# Reading the interface between a minibinder and a sulfur carrier protein

The starting design is an 84-residue helical minibinder that rests its first helix across the strands of its target, the molybdopterin synthase sulfur carrier subunit from Gammaproteobacteria.

Target sequence: MTALTVRFFASLRETVGVAEFDVEVDPPTLAGLRSALATRLTPEQFRAIDVADVRIAVNQAIVQGETPLRPGDEVAFLPRVTGG

Starting binder sequence: SEIKELLKYLKMLFNLYKQGGIESPEAIVESLMSMDPSANYSAEFIDKLIDAIKKDKELKKLIKENPKEWKEIFKELEKIKKQQ

Here is the predicted structure of the unmutated complex.
């Protein structure tokens, strides 16, 4: 199990009800994090973050695709940014 | 602190902008100010945010490397401050 901090921004904070929490993940990958979040969150909360429009950053760097995670990593979920 | 969180979010948004995921510096600011939907940022708070941006080591580097974009970012922050 790998301990991570997850953070939620903008509308995702309202949907999830918190700005951040710690989570234990196995395997230490984005797929493992998704499984842990599916357990930790309600179905409504999980559906809001598990969509293609939501972007993921690991330690403040936007990632695409599968990424290995290390203990203490911060994983941020950002909603779709609408252009101005 | 809220300012610390806004600086983290701004770094992520600018990274996304450089990757083509955000259309304009104006959209960066719009998304930044929506980071916490429950927040109502005063003019004083926005001034503190601007000061913190200019003092942050990583953001200072981005400002030097991207002067046109950051000029627009600061212009948009000043506009929002005046609406308070």
């Amino acid at each position: 199990m790998t301990a991570l901090t997850v953070r939620f921004f903008a509308s995702l904070r309202e949907t999830v009800g918190v700005a951040e929490f710690d989570v234990e993940v196995d395997p230490p990958t984005l797929a493992g994090l998704r499984s842990a979040l599916a357990t930790r969150l309600t179905p409504e909360q999980f559906r809001a973050i598990d969509v293609a429009d939501v972007r993921i950053a690991v330690n403040q760097a936007i990632v695409q695709g599968e990424t290995p995670l290390r203990p203490g990593d911060e994983v941020a979920f950002l909603p779709r940014v609408t252009g101005g | 602190s809220e300012i610390k969180e806004l600086l983290k979010y701004l770094k992520m948004l600018f990274n996304l902008y450089k990757q083509g995921g955000i259309e304009s510096p104006e959209a960066i600011v719009e998304s930044l100010m929506s980071m916490d939907p429950s927040a109502n940022y005063s003019a004083e708070f926005i001034d503190k945010l601007i000061d913190a941006i200019k003092k942050d080591k990583e953001l200072k580097k981005l400002i030097k490397e991207n002067p046109k974009e950051w000029k627009e970012i600061f212009k948009e922050l000043e506009k929002i401050k005046k609406q308070q």

Every structure here is a computed model, and every binding effect is predicted from those models rather than measured.

At the centre of the interface, the binder's M12 nestles among target residues F9, A57, Q60, A76 and L78. Also on helix 1, Y9 leans on the target's F9 and L78, while N15, L16 and Q19 gather around its I62. The binder's E5 and K8 form salt bridges with the target's R7 and E74, respectively.

Beyond that helix, the binder's I22 and S31 meet the target's V81. The binder's M35 lies against target F9 and shares a backbone hydrogen bond with target A10, and the binder's P37 rests on target A10 and E14. Each candidate is compared with the parent sequence, meaning the best design at that point.

## E5→D + G21→E

A quick check on E5→D + G21→E: gain, loss, or wash? A predicted gain.

On helix 1, the shorter D5 keeps the salt bridge to the target's R7 and adds one to R13. In the following loop, G21 only grazes the target's R55, whereas E21 forms a salt bridge with it. Pairing acids with arginines plausibly outweighs two losses: binder N15's hydrogen bond to the target's I62 backbone, and binder L16's contact with R55. Neither substitution can take the credit alone, and both enter the parent sequence.

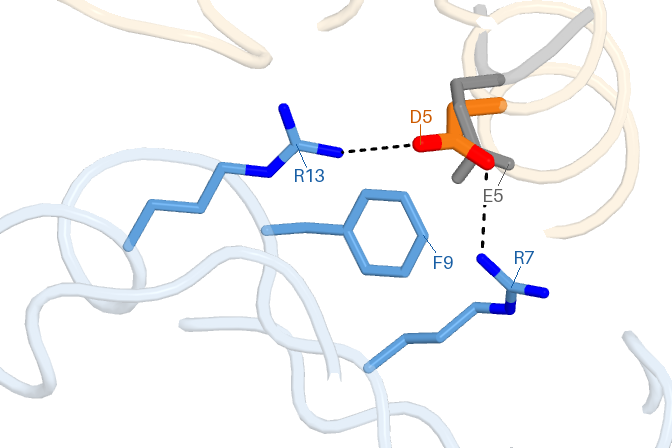
E5→D near target R7, F9 and R13, with the old side chain gray, the new one orange and target residues blue. Throughout, dashed lines are the polar contacts of just the one model drawn; the discussion ignores those that don't recur across predictions.

## E26→K

Could you say whether the binder attaches better after E26→K? No, it is predicted to attach about as before.

Neither side chain at this helix 2 position keeps hold of the target, which may be why reversing the charge matters so little. The binder's L16 regains its contact with target R55, without evident benefit. E26 stays.

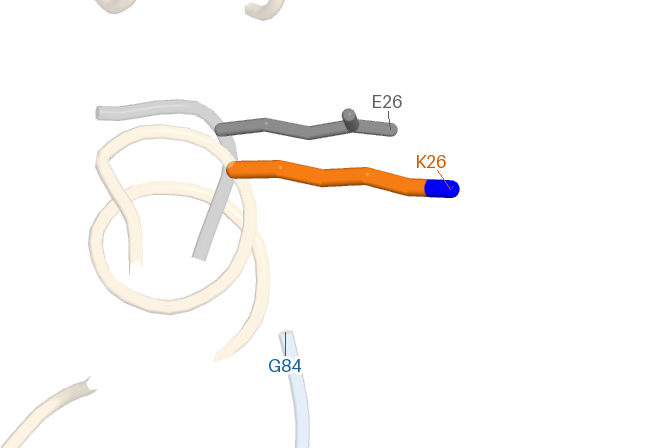
E26→K on the binder, with the target's G84.

## N15→Q

Does N15→Q compromise binding relative to the parent sequence? No, it brings a large predicted improvement.

In the parent sequence, N15 on helix 1 simply rests against the target's I62. Glutamine keeps that contact and hydrogen-bonds to the target backbone at both Q60 and I62, while binder L16 again meets target R55. The extra methylene probably lets the amide reach backbone groups that asparagine cannot engage as well. Q15 is carried forward.

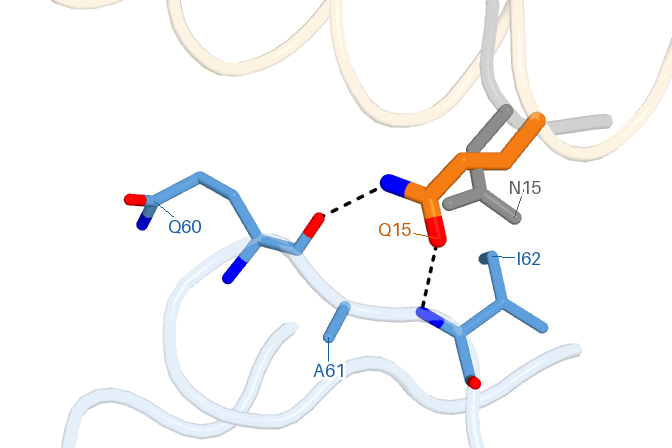
N15→Q beside target Q60, A61 and I62.

## L16→F + S34→L

Would the L16→F + S34→L candidate outcompete the parent sequence for the target? No, it is expected to lose by a wide margin.

On helix 1, F16 touches the target's R55 and I62, just as leucine does. On helix 2, position 34 only brushes target A10 with either side chain. The binder's M12 even adds a contact with I62, so the contacts do not explain the loss. A rigid ring may fit poorly at position 16, but this pair cannot isolate that effect. Both substitutions are dropped.

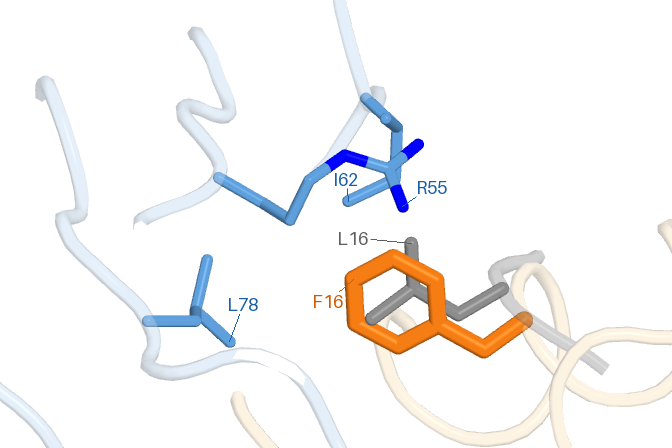
L16→F among target R55, I62 and L78.

## K48→E

Will the target be bound less tightly after K48→E? No, about equally tightly, by prediction.

This substitution turns a positive charge negative on helix 3, where neither residue has a lasting partner on the target. No salt bridge across the interface is made or broken, and the parent sequence keeps K48.

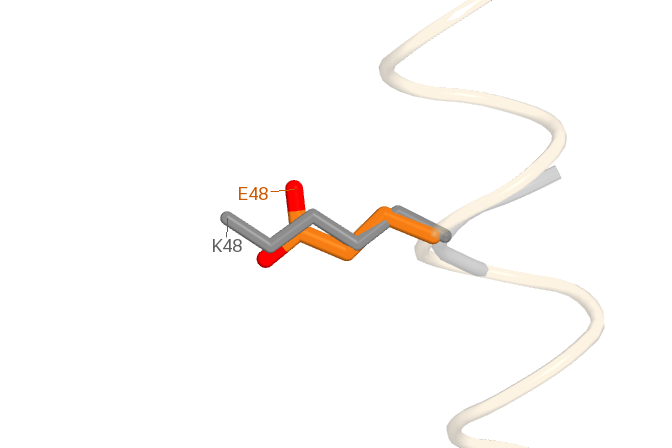
K48→E, with no target residue close enough to draw.

## E78→K

Does the E78→K candidate bind more tightly than the parent sequence? No, its computed binding is much the same.

Here the charge flips the other way, on helix 5. Neither glutamate nor lysine engages the target steadily, which probably accounts for the indifference. The substitution is left behind.

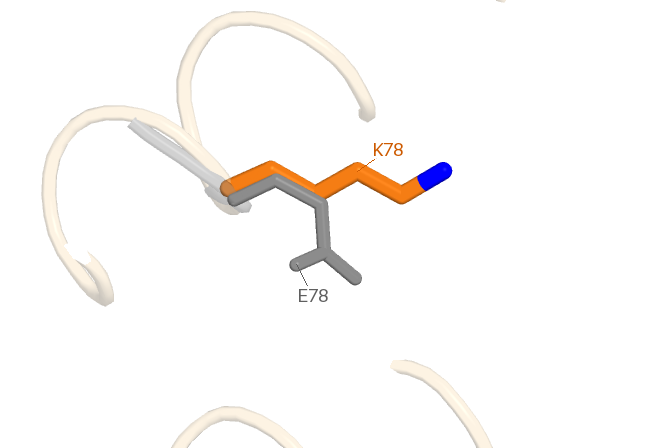
E78→K, with no target residue in drawing range.

## E65→K

Is E65→K a gain, a loss, or a wash? A wash, according to the prediction.

Position 65 lies on helix 4 and makes no sustained contact with the target before or after. Both side chains are comfortable in water, so either presumably serves. This candidate does not replace the parent sequence.

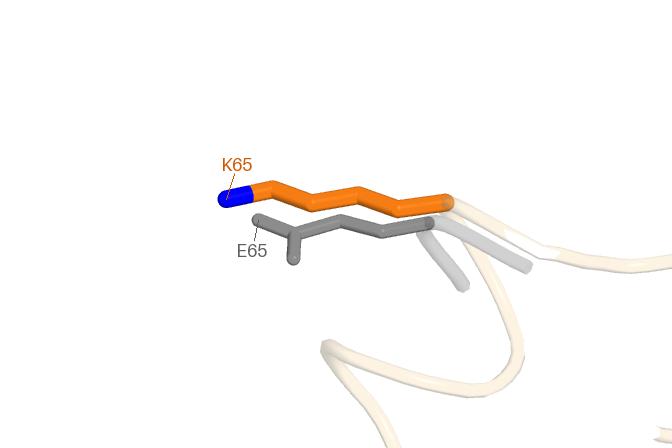
E65→K, with no target residue near enough to show.

## E26→K with Q15 present

With Q15 now in place, would you say the binder attaches better after E26→K? No, the modelled attachment is about as before.

A substitution can behave differently once the interface has changed. This helix 2 position, however, still finds no steady partner on the target with either charge, and E26 remains.

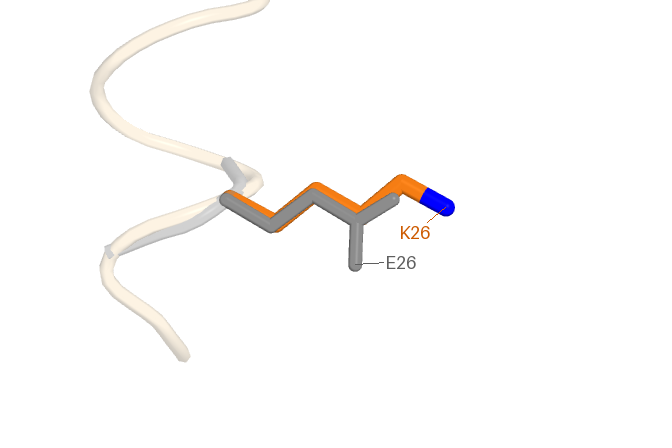
E26→K in the Q15 background, with no target residue close enough to draw.

## M12→E

Does M12→E compromise binding? Yes, it is predicted to do so severely.

Glutamate at this central helix 1 position still touches the target's A57, Q60 and L78, but gives up methionine's contacts with F9 and A76. Farther away, binder D36 loses a salt bridge to target R13, and binder P37 loses contact with target A10. The likely problem is a charge drawn out of water into a largely nonpolar patch that it also fills less well. M12 is retained.

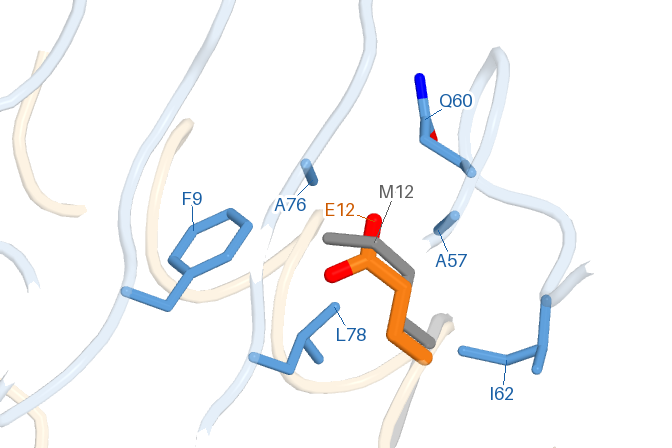
M12→E amid target F9, A57, Q60, I62, A76 and L78.

## E21→Q + S31→Y

Would E21→Q + S31→Y win a contest with the parent sequence for the target? No, it is predicted to lose badly.

In the parent sequence, loop residue E21 forms a salt bridge with target R55, and S31 on helix 2 sits against target V81. The candidate cannot be placed reliably on the target, so its new contacts are unknown. Removing the charge could cost the salt bridge, and tyrosine could crowd a spot that suits serine, but both ideas are conjecture. Neither substitution is kept.

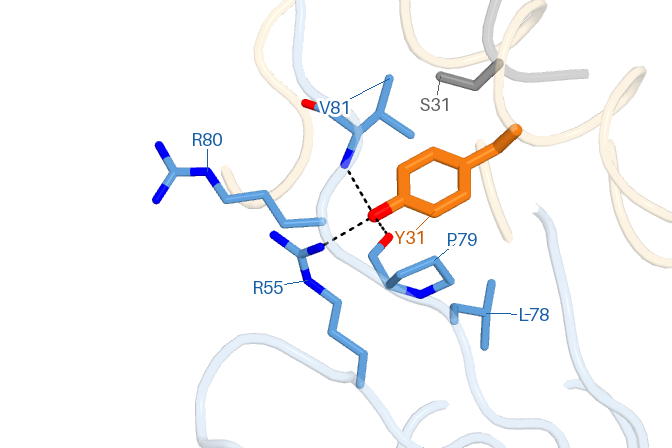
S31→Y, drawn with target R55, L78, P79, R80 and V81.

## P25→I + E65→K + W70→F

Will the target be held less tightly after P25→I + E65→K + W70→F? No, more tightly, the prediction says.

These positions lie on helices 2, 4 and 5, respectively, and none touches the target consistently before or after, so contacts offer no explanation. Replacing a proline or shrinking an aromatic side chain might adjust how the binder's own helices settle. E65→K alone makes no clear difference, which points toward the other substitutions or the combination without singling one out. All three join the parent sequence.

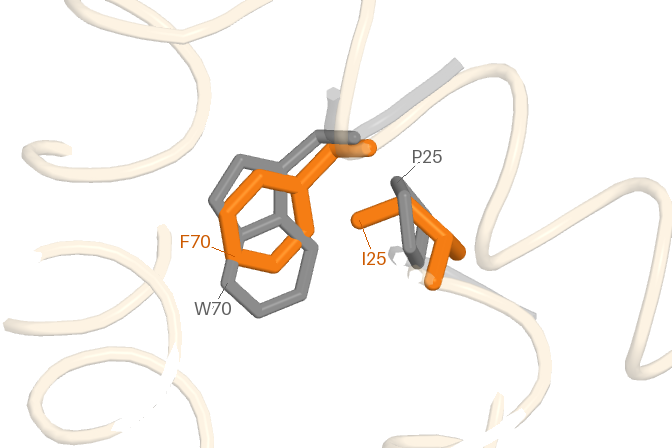
P25→I and W70→F, with no target residue in drawing range.

## L16→Y + D36→N

Does the L16→Y + D36→N candidate bind more tightly than the new parent sequence? No, it is computed to bind far less tightly.

Y16 on helix 1 preserves leucine's contacts with the target's R55 and I62. In the loop after helix 2, D36 forms a salt bridge with target R13, which neutral N36 scarcely reaches. The binder's D5 picks up a bridge to R13, evidently without rescuing the candidate. The lost charge, the bulky ring or both could be responsible, and both substitutions are discarded.

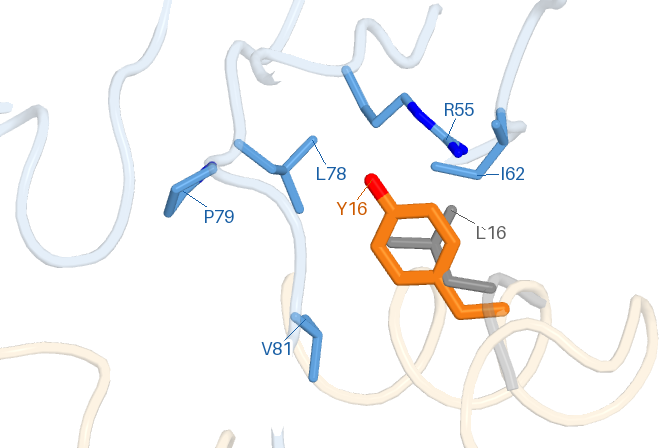
L16→Y near target R55, I62, L78, P79 and V81.

## S31→N

What about S31→N: gain, loss, or wash? A predicted loss.

Asparagine on helix 2 keeps serine's contact with the target's V81 and adds a hydrogen bond to the backbone of its T82. Binder D5 also gains a salt bridge to target R13, so the contacts alone would suggest the opposite result. Perhaps accommodating the larger amide and stripping away its water cost more than the new bond returns. S31 stays.

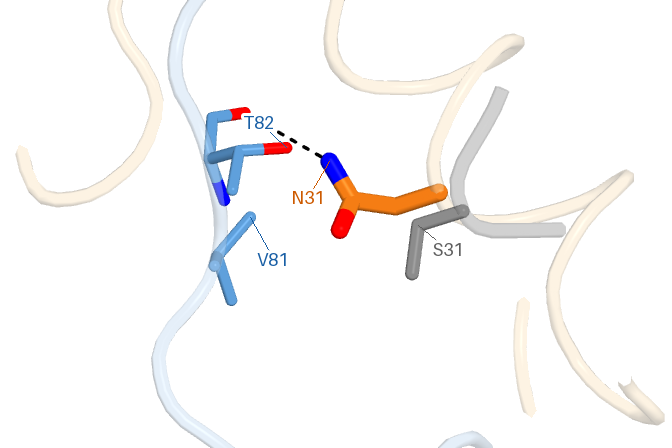
S31→N beside target V81 and T82.

## A52→S + K60→R + L62→E

Can you tell whether the binder attaches better after A52→S + K60→R + L62→E? It is expected to attach about as well as before.

Position 52 is on helix 3, and the other two are on helix 4. None has a persistent contact with the target in either form, which may be why even trading leucine for an acid goes unnoticed. The parent sequence is unchanged.

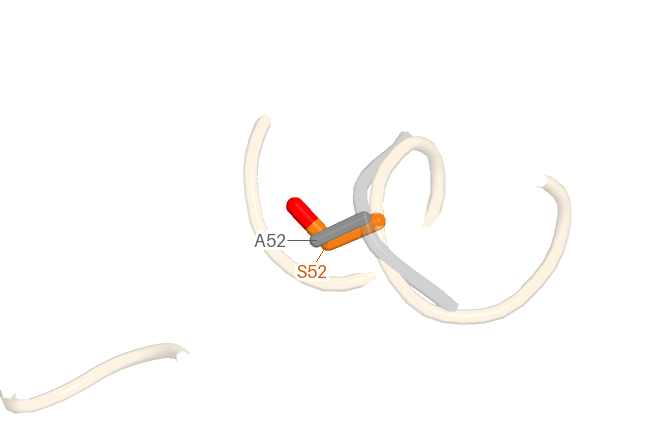
A52→S from the triple substitution, with no target residue near enough to show.

## M12→T + S31→Q

Does M12→T + S31→Q weaken binding relative to the parent sequence? Yes, predicted binding falls sharply.

The short, branched T12 touches the target's I62 and L78, abandoning methionine's contacts with F9, A57, Q60 and A76. On helix 2, Q31 still meets target V81. The binder's Q15 loses its hydrogen bond to Q60, although its K8 and E21 gain close contact with target E74 and R55, respectively. An underfilled centre is a plausible cause, but Q31 may share the blame. Neither substitution goes forward.

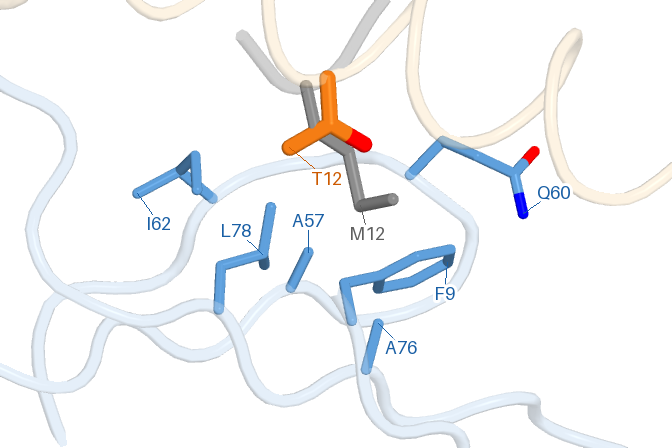
M12→T amid target F9, A57, Q60, I62, A76 and L78.

## K18→Q

Would the K18→Q candidate outcompete the parent sequence? Plausibly not, since they look evenly matched in the models.

Although position 18 belongs to the main binding helix, neither lysine nor glutamine there holds on to the target. Its charge appears dispensable, but removing it brings no advantage, so K18 remains.

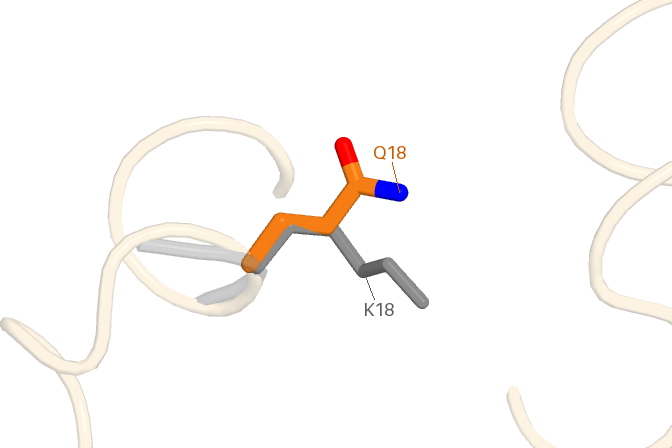
K18→Q, with no target residue close enough to draw.

## M12→L + L16→F

Will the target be bound less tightly after M12→L + L16→F? Yes, far less tightly, by prediction.

Both helix 1 positions stay hydrophobic. L12 keeps the target's A57, Q60 and L78 but loses F9 and A76, while F16 adds L78 to its contacts with target R55 and I62. Binder D5 gains a bridge to target R13. Branched leucine may lack methionine's flexible reach, and the ring may sit awkwardly, though their effects cannot be separated here. Both substitutions are set aside.

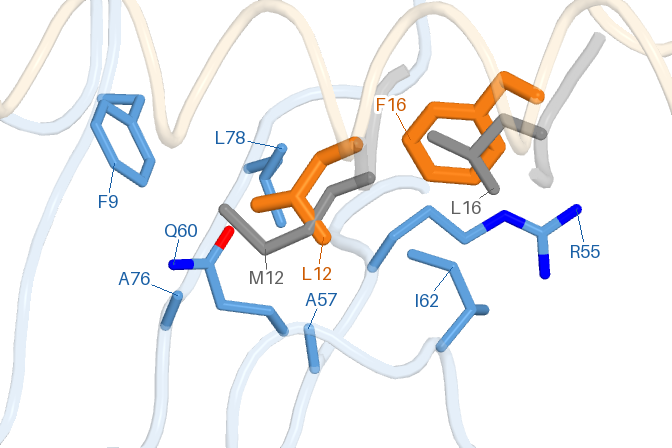
M12→L and L16→F with target F9, R55, A57, Q60, I62, A76 and L78.

## A52→S

Does A52→S on its own make the binder hold more tightly? No, it is modelled to hold about as tightly.

The added hydroxyl on helix 3 finds no regular partner on the target, and alanine has none either. This agrees with the neutral triple substitution that includes it, and A52 stays.

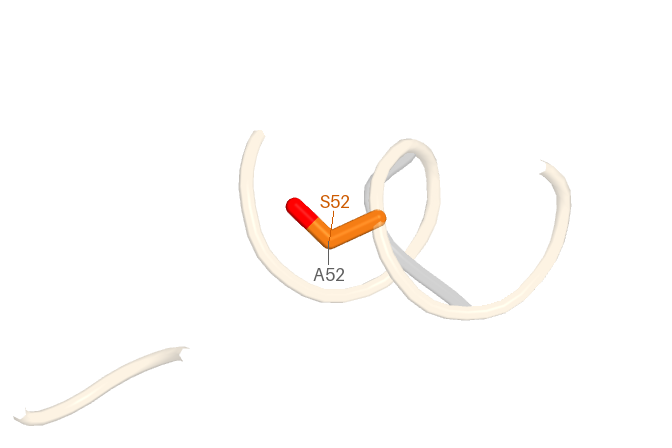
A52→S alone, with no target residue in drawing range.

## What this target wants from a binder

The best design carries E5→D + N15→Q + G21→E + P25→I + E65→K + W70→F. It is predicted to bind far better than the starting design, and its interface is modelled with confidence.

Final binder sequence: SEIKDLLKYLKMLFQLYKQGEIESIEAIVESLMSMDPSANYSAEFIDKLIDAIKKDKELKKLIKKNPKEFKEIFKELEKIKKQQ

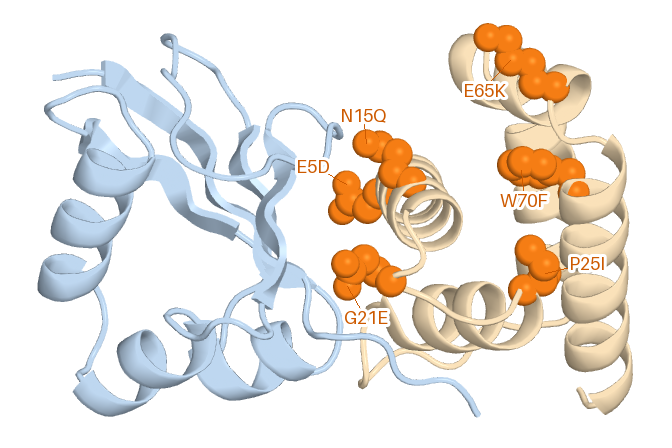
The whole final complex, with the target pale blue, the binder pale orange and side chains that differ from the start as orange spheres.

The predictions favor a long, flexible, nonpolar side chain at binder position 12, where methionine spans the target's F9, A57, Q60, A76 and L78, with binder Y9 and M35 also covering F9. They favor glutamine at position 15, within reach of the target backbone at Q60 and I62. This is the only gain traced to a single substitution.

Around that centre, the favored design sets acids against arginines: binder D5, E21 and D36 pair with target R7, R55 and R13, respectively, while binder K8 meets target E74. It keeps leucine at position 16, against target R55 and I62, and a small serine at position 31, against target V81.

The predictions argue against charged or shorter residues at position 12 and larger ones at position 31, even when a hydrogen bond is gained. They also caution against aromatic rings at position 16 and neutralizing E21 or D36, although that evidence comes only from paired substitutions. Away from the interface, charge reversals alone leave predicted binding about the same, yet the combination of I25, K65 and F70 is favored for reasons the contacts do not reveal.